# Minibinder design against a DinB-like protein

The binder covered a mostly helical surface of a DinB-like domain-containing protein from Bacillota, where leucine and phenylalanine side chains lay among acidic residues and lysines. The starting design was a 72-residue minibinder. The effects below come from structure prediction, for contacts and outcomes alike, and real binding may differ.

Target sequence: MRRYKQRGIIMKENILFQLDMCWQLYLYHMNDLKEAEALWVFNSSGLQVYKQEEGWCIDWPETESYESGPPSIAWTLWHIIYWWSTALDYNFDKGTLKKEDIPWPGSVEKAKATINFLHDKWVSYLIDLSDADYLSKQYAKWPLSDRNFSDTALWLNGELMKNAAEIGYGRFLYRTCAK

Starting binder sequence: MTPLERFRALAREMIEKDSGEGLNELADLHREILDSPDYSPEEKKEASDIMKEVLKSLGLPAVFADGSRRRR

Here is the predicted structure of the unmutated complex.
């Protein structure tokens, strides 16, 4: 009866609530994260970030294999920077960013600062968009095409939850398996 | 200290220490400067150029240095 009259307002507020839940889990797992912990890999074949003469390099998967093992926490942090930067660029700016333009920032401290900045910028757009914008495809160019912005925002909440859980799991592995 | 003076000082500290600490405060100050009628176009351009430098040191694209958000 009365439930449907407030759907637009509830949609935005629920998306923001879920984002904050994911964000708090991310912050929890990032607390006191050390450089050695972040760079550690369970297997040497795991996706990672590594320093070379001209700067930091980032593994790109050509094929996935469970035998490679999990990525490092640092690679997961870079992955958060990648998809948030790309989403902001394609949905709200010129849509010219390439994955090669997004380096590993060089440290956990810098990655934290970068992710905090991207989070606040994304949240500011989520707050400013109207109910009609959430039901429109106008701001839904990446990672989903041909869907409303509300679906894109929910997808990215899912990405953050997934990556936050991976960070936490990586810390459990580090504590129990690294020497 | 004015918003621009604080912005300059925070950016200098971040670059000198090679640190991301304070980035969100820097972004807030940048937006305040860009939105204020009290600053000249030259001062706003300076702030945007400094923001680009800080973002570059963190590996962020300069495209995020415009400080603006969607307008009505």
């Amino acid at each position: 009866m009365r439930r449907y009259k407030q759907r637009g307002i509830i949609m935005k507020e629920n998306i923001l609530f879920q984002l904050d839940m994911c964000w708090q889990l991310y912050l929890y797992h990032m607390n006191d994260l050390k450089e050695a912990e972040a760079l550690w890999v369970f297997n040497s074949s795991g996706l990672q970030v590594y320093k070379q003469e001209e700067g930091w390099c980032i593994d790109w998967p050509e094929t996935e294999s469970y035998e490679s093992g999990p990525p490092s926490i640092a690679w997961t942090l870079w992955h958060i920077i990648y998809w948030w930067s790309t989403a902001l660029d394609y949905n709200f700016d010129k849509g010219t960013l390439k994955k090669e333009d997004i380096p590993w920032p060089g440290s956990v401290e810098k990655a934290k600062a970068t992710i905090n900045f991207l989070h606040d910028k994304w949240v500011s757009y989520l707050i400013d968009l109207s109910d009609a914008d959430y039901l429109s495809k106008q701001y839904a160019k990446w990672p989903l095409s041909d869907r409303n912005f509300s679906d894109t925002a929910l997808w990215l909440n899912g990405e953050l939850m997934k990556n936050a859980a991976e960070i936490g799991y990586g810390r459990f592995l580090y504590r129990t398996c690294a020497k | 200290m004015t918003p621009l003076e604080r912005f300059r000082a925070l950016a200098r500290e971040m670059i000198e220490k090679d640190s991301g600490e304070g980035l969100n405060e820097l972004a807030d100050l940048h937006r305040e400067i860009l939105d204020s009628p009290d600053y000249s176009p030259e001062e706003k351009k300076e702030a945007s150029d400094i923001m680009k430098e800080v973002l570059k040191s963190l590996g962020l694209p300069a495209v995020f240095a415009d400080g603006s958000r969607r307008r009505r």

At the start, binder Leu23, Ala27, Met51, Leu55, Leu60 and Phe64 gathered around target Phe117. The binder loop from Asp18 to Glu21 met target Glu109 and Lys110, while the short fourth helix lay beside target Asp93. Each trial applied swaps to the working design, the best found up to that point, and was compared with it.

Trial 1. R6E/N24Y/L58Y underperformed heavily in silico and was dropped. No reliable pose emerged. Binder Asn24 had hydrogen-bonded to target Asp120 and the backbone of Asn116 and Phe117, and binder Leu58 had rested against target Lys110. Tyrosine may have been too bulky at either site. Binder Arg6, in the first helix, had no lasting target contact, though reversing its charge could have affected the fold.

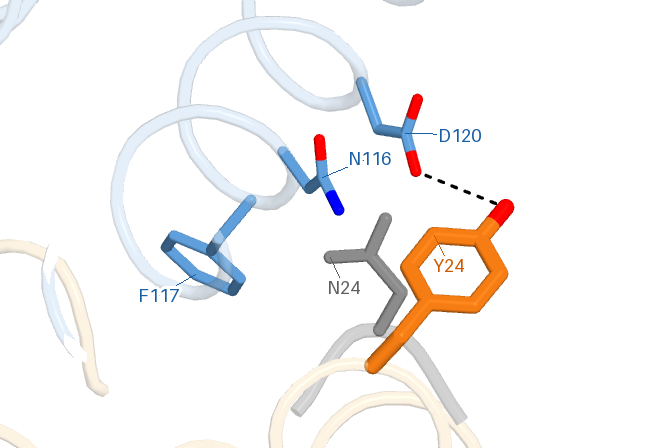
N24Y beside target Asn116, Phe117 and Asp120, with the old side chain gray, the new one orange and target residues blue. Here and below, any dashes link polar atoms that lie close in one sampled model; the text follows the consensus of the predictions, so the two can differ.

Trial 2. With L60D/V63F, the modelled interface deteriorated sharply, and the variant could not be placed with confidence. Binder Leu60, in the loop before the fourth helix, had nestled against target Thr114, Phe117 and Leu118, a largely nonpolar patch where burying aspartate would be costly. Binder Val63 had touched target Asp93, and phenylalanine may have crowded that spot. Neither swap was kept.

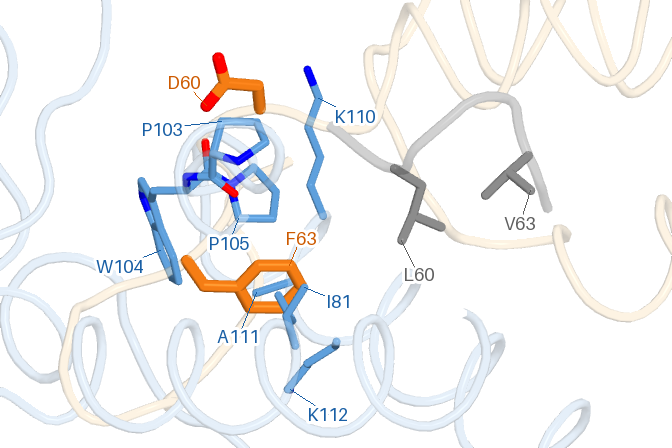
L60D/V63F laid onto the earlier design's pose, with target residues including Pro103, Trp104, Pro105 and Lys110.

Trial 3. S57E/L58K was predicted to bind far more weakly and was discarded. Near the end of the binder's third helix, Ser57 had only grazed target Lys110, while Leu58 lay against it. Lysine at 58 would put like charges together, which Glu57 perhaps could not offset, but the new pose was too uncertain to confirm this.

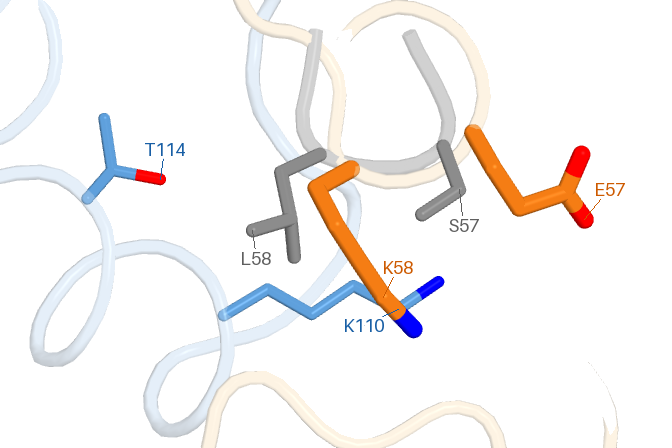
S57E/L58K near target Lys110 and Thr114.

Trial 4. M14I/V63A outperformed the starting design in silico by a wide margin and became the working design. Binder position 14, in the first helix, had no stable target contact with either side chain. Ala63 only brushed target Asp93, where valine had pressed against it. Binder Phe64 gained a backbone hydrogen bond to target Lys121, and binder Asp18 settled against target Lys110, although binder Ser19, Gly20 and Glu21 lost their hydrogen bonds to target Glu109. The smaller alanine may have let the fourth helix sit better, but the swaps were not tested separately.

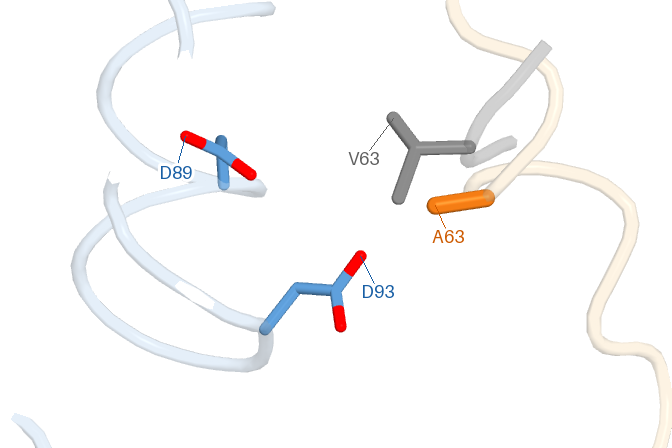
V63A near target Asp89 and Asp93.

Trial 5. R70D/R71L underperformed badly in silico, so the working design stood. In the binder's tail, Arg70 had made only glancing contact with target Asp128, and Arg71 had no consistent partner. Losing positive charge and adding an acid near Asp128 could have been unfavorable, but such sparse contacts hardly explained why a credible pose was lost.

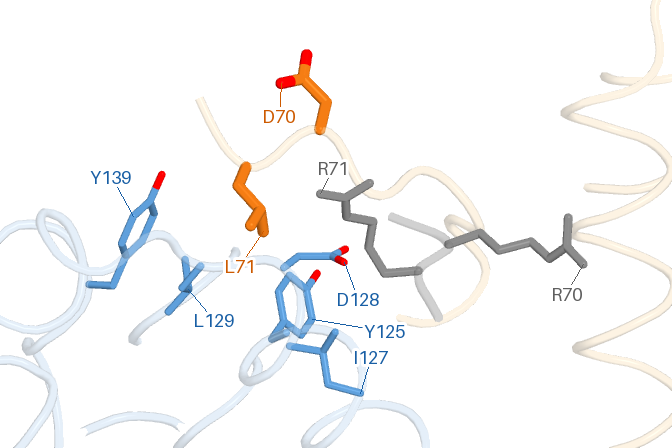
R70D/R71L laid onto the earlier design's pose, with target residues including Tyr125, Asp128 and Tyr139.

Trial 6. The modelled interface improved with I14M/D28R/S68G, and all three swaps were carried forward. Binder positions 14 and 28, in the first and second helices, had no regular target contact before or after. In the tail, Gly68 lightly touched target Tyr125, which serine had not, perhaps because glycine allows a tighter turn. The hydrogen bonds from binder Ser19, Gly20 and Glu21 to target Glu109 returned, while binder Asp18 lost its snug fit against target Lys110. No swap could be credited alone, though doing well with Met14 restored suggested that Ala63 had driven the gain in trial 4.

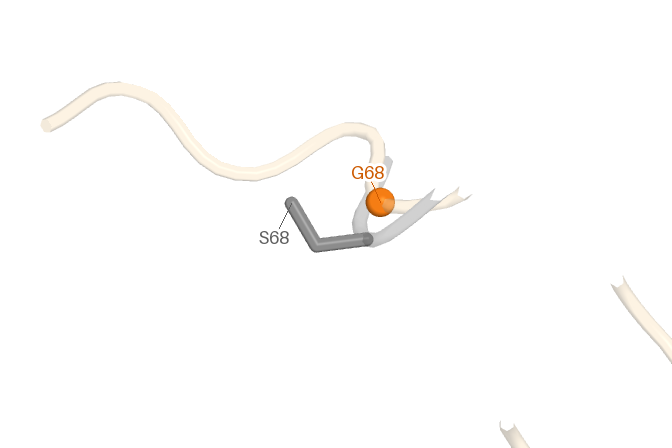
S68G, with no target residue close enough to be drawn.

Trial 7. I15L/A63S was predicted to bind more tightly and became the working design. Binder Ser63 hydrogen-bonded to target Asp93, which alanine had merely skimmed. Serine plausibly suited the site by staying small while offering a hydroxyl to the carboxylate. Binder Phe64 also gained contact with target Asp89, and binder Arg69 lost contact with target Ser124. Position 15, in the binder's first helix, had no persistent target contact either way, although an indirect contribution from leucine remained possible.

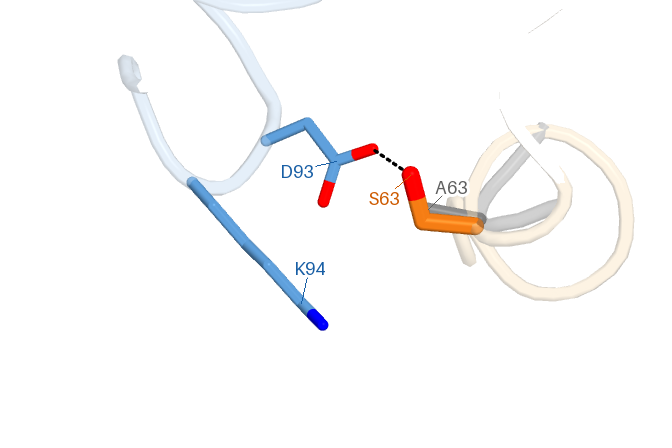
A63S beside target Asp93 and Lys94.

Trial 8. G20D/L58N/L60F caused a steep deterioration of the modelled interface and was set aside, with no trustworthy pose. The backbone of binder Gly20 had hydrogen-bonded to target Glu109, so aspartate there risked repulsion. Asn58 offered less nonpolar surface to target Lys110 than leucine had, and Phe60 may have overfilled the space by target Thr114, Phe117 and Leu118. Any of these could have been responsible.

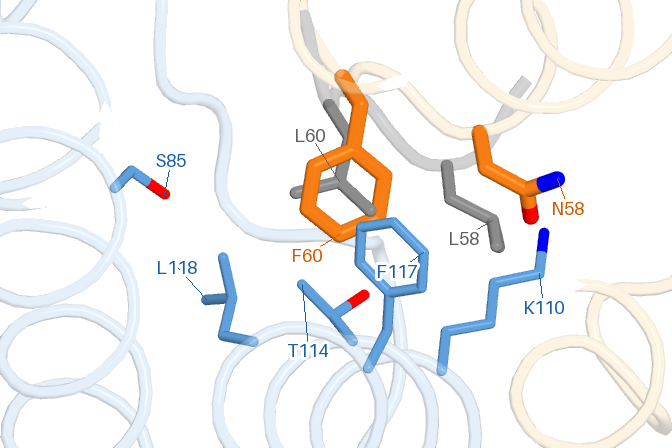
L58N/L60F with target Ser85, Lys110, Thr114, Phe117 and Leu118.

Trial 9. L60D/S63A fell far below the working design in silico and was not kept. Its placement on the target was uncertain. Binder Ala63 could not retain serine's hydrogen bond to target Asp93, but alanine had served in earlier working designs. The likelier cause was therefore aspartate replacing binder Leu60 against the nonpolar target Phe117 and Leu118, consistent with trial 2.

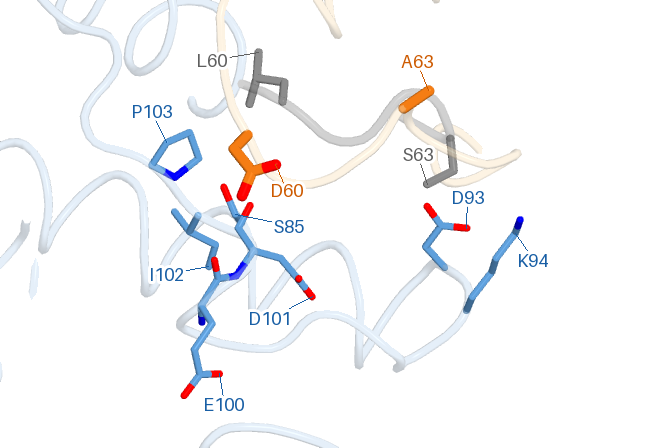
L60D/S63A laid onto the earlier design's pose, with target residues including Ser85, Asp93 and Lys94.

Trial 10. Predicted binding was much weaker for F64R/G68Q, which was dropped. Binder Phe64 had reached from the fourth helix to target Ser85, Leu88, Asp89, Phe117, Leu118 and Lys121, and the backbone of binder Gly68 had by then formed a hydrogen bond to target Tyr125. No dependable pose remained. Arginine probably filled the ring's partly hydrophobic pocket poorly, and glutamine may have restricted the tail's turn.

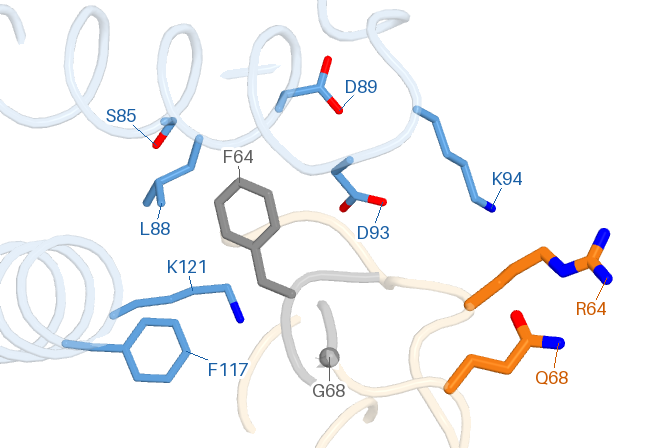
F64R/G68Q laid onto the earlier design's pose, with target residues including Leu88, Asp89, Phe117 and Lys121.

Trial 11. N24L/R69H performed about the same in silico, and the working design was retained. In the binder's second helix, Leu24 lay against target Asn116 and Asp120 without asparagine's hydrogen bonds. In the tail, His69 kept arginine's contact with target Asp128, added a hydrogen bond to it and touched target Ser124. Either both swaps were near neutral, or a gain at one offset a loss at the other.

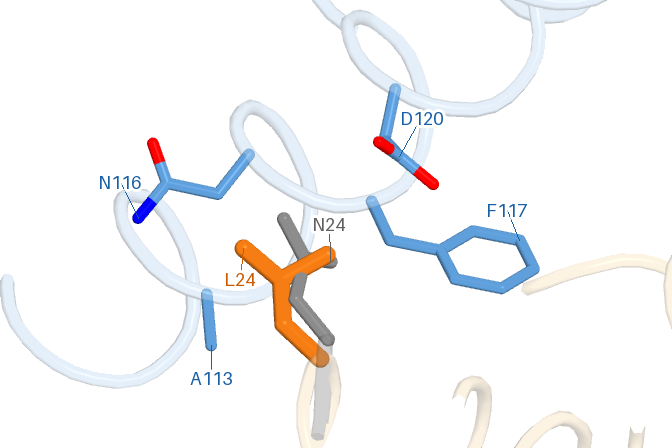
N24L with target Ala113, Asn116, Phe117 and Asp120.

Trial 12. Under L55M/L60G the modelled interface deteriorated severely, and the swaps were discarded. Binder Leu55, in the third helix, and Leu60 had both leaned on target Phe117. Methionine preserved hydrophobic character, whereas glycine removed the side chain that also covered target Thr114 and Leu118. That made L60G the stronger suspect, though the variant gave no clear pose to inspect.

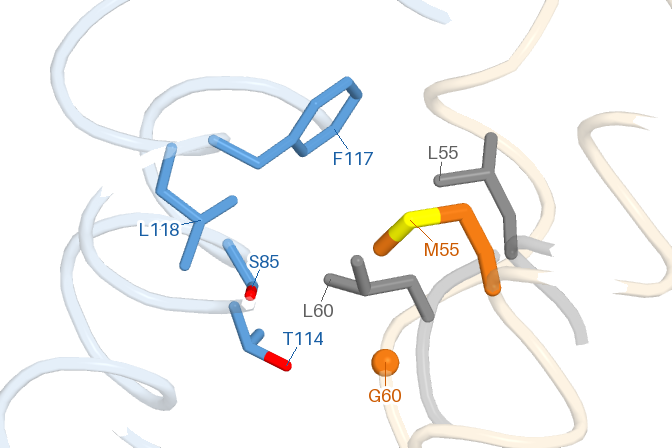
L55M/L60G with target Ser85, Thr114, Phe117 and Leu118.

Trial 13. L60F/R69K/R71K greatly underperformed in silico and was not carried forward. The predicted placement was unreliable. Both lysines preserved the charge of the binder's tail, where Arg69 had touched target Asp128 and Arg71 had no fixed contact. Suspicion thus fell on Phe60, as hydrophobicity alone may not suffice where leucine's branched shape had fitted target Thr114, Phe117 and Leu118.

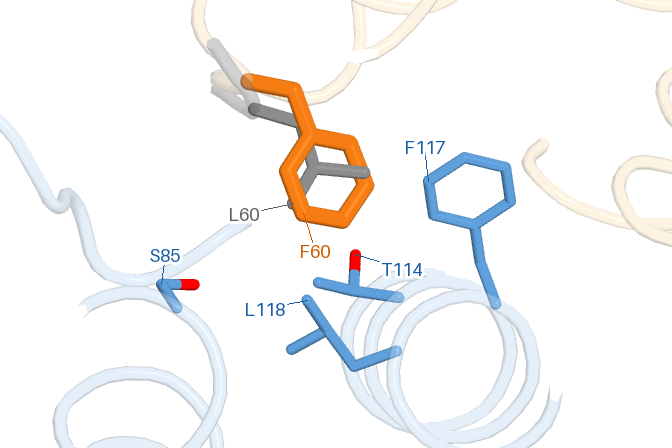
L60F with target Ser85, Thr114, Phe117 and Leu118.

Trial 14. D18A/S63W was expected to bind far more weakly, leaving the working design unchanged. Alanine removed the salt bridge from binder Asp18 to target Lys110. Tryptophan replaced the small Ser63, hydrogen-bonded to target Asp93, with a bulky ring that may have lacked room, like phenylalanine in trial 2. The variant found no convincing pose, and the two effects could not be separated.

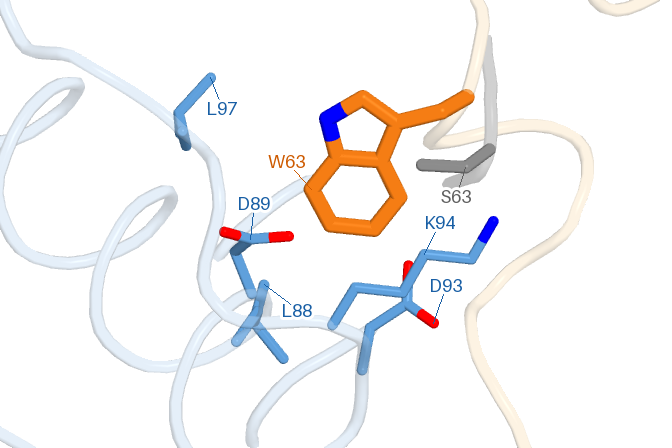
S63W with target Leu88, Asp89, Asp93, Lys94 and Leu97.

Trial 15. A27K/P61K/R69K brought a large deterioration in the modelled interface and was dropped without a well-defined pose. Binder Ala27 had sat against target Phe117, and binder Pro61 against target Leu97. Long, charged lysines probably suited these nonpolar contacts poorly, and losing proline may also have loosened the loop. The swap at binder Arg69, beside target Asp128, was chemically milder.

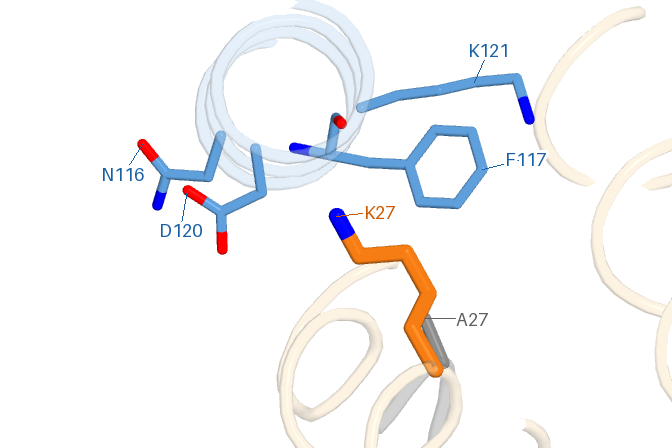
A27K laid onto the earlier design's pose, with target Asn116, Phe117, Asp120 and Lys121.

Trial 16. L60R/R69Y/R70N underperformed in silico and was not kept. The binder adopted a different pose. Instead of leucine's site by target Phe117, Arg60 hydrogen-bonded to target Tyr82, Thr86 and the backbone of Leu97, and touched Lys98 and Trp142. Binder Tyr69 lost arginine's contact with target Asp128. Binder Asn70 met target Trp83 and hydrogen-bonded to Glu159, whereas Arg70 had just skirted target Tyr139. A charge at 60 may have disfavored the original site, and the new contacts apparently did not compensate.

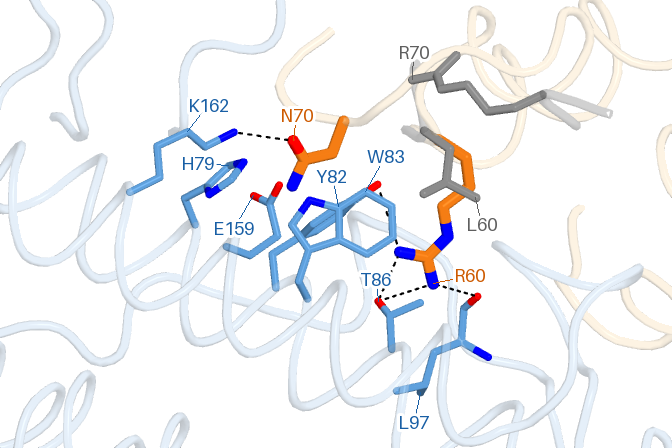
L60R/R70N with the old binder laid onto the new pose, near target residues including Tyr82, Trp83, Thr86 and Glu159.

The best design overall came from trial 7 and differed from the start by I15L/D28R/V63S/S68G. It far outperformed the starting design in silico, with a confidently predicted interface.

Final binder sequence: MTPLERFRALAREMLEKDSGEGLNELARLHREILDSPDYSPEEKKEASDIMKEVLKSLGLPASFADGGRRRR

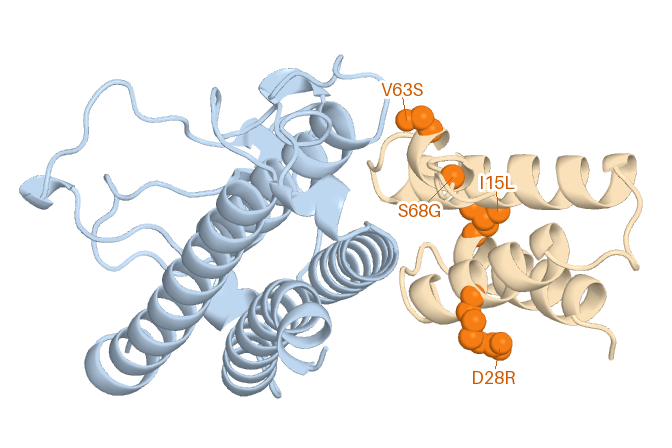
The whole final complex, with the target pale blue, the binder pale orange and side chains that differ from the start as orange spheres.

The predictions favored a hydrophobic core around target Phe117 and Leu118, supplied by binder Leu60 and Phe64 with support from Leu23, Ala27 and Leu55. Every variant that replaced Leu60 fared worse, whether with aspartate, phenylalanine, glycine or arginine, although each carried other swaps too.

Around that core, the predictions favored a small residue at binder position 63, preferably serine for its hydrogen bond to target Asp93, and glycine at 68, whose backbone reached target Tyr125. The best design also kept binder Asp18 and Leu58 at target Lys110, the Ser19 to Glu21 loop at target Glu109, and Pro61 at target Leu97. Leucine at binder position 24 and histidine at 69 were tolerated together. The computed outcomes argued against charges at binder positions 27, 58, 60, 61 and 64, large rings at 60 and 63, and an acid at 20 or 70, with the caution that none of these swaps was tested alone.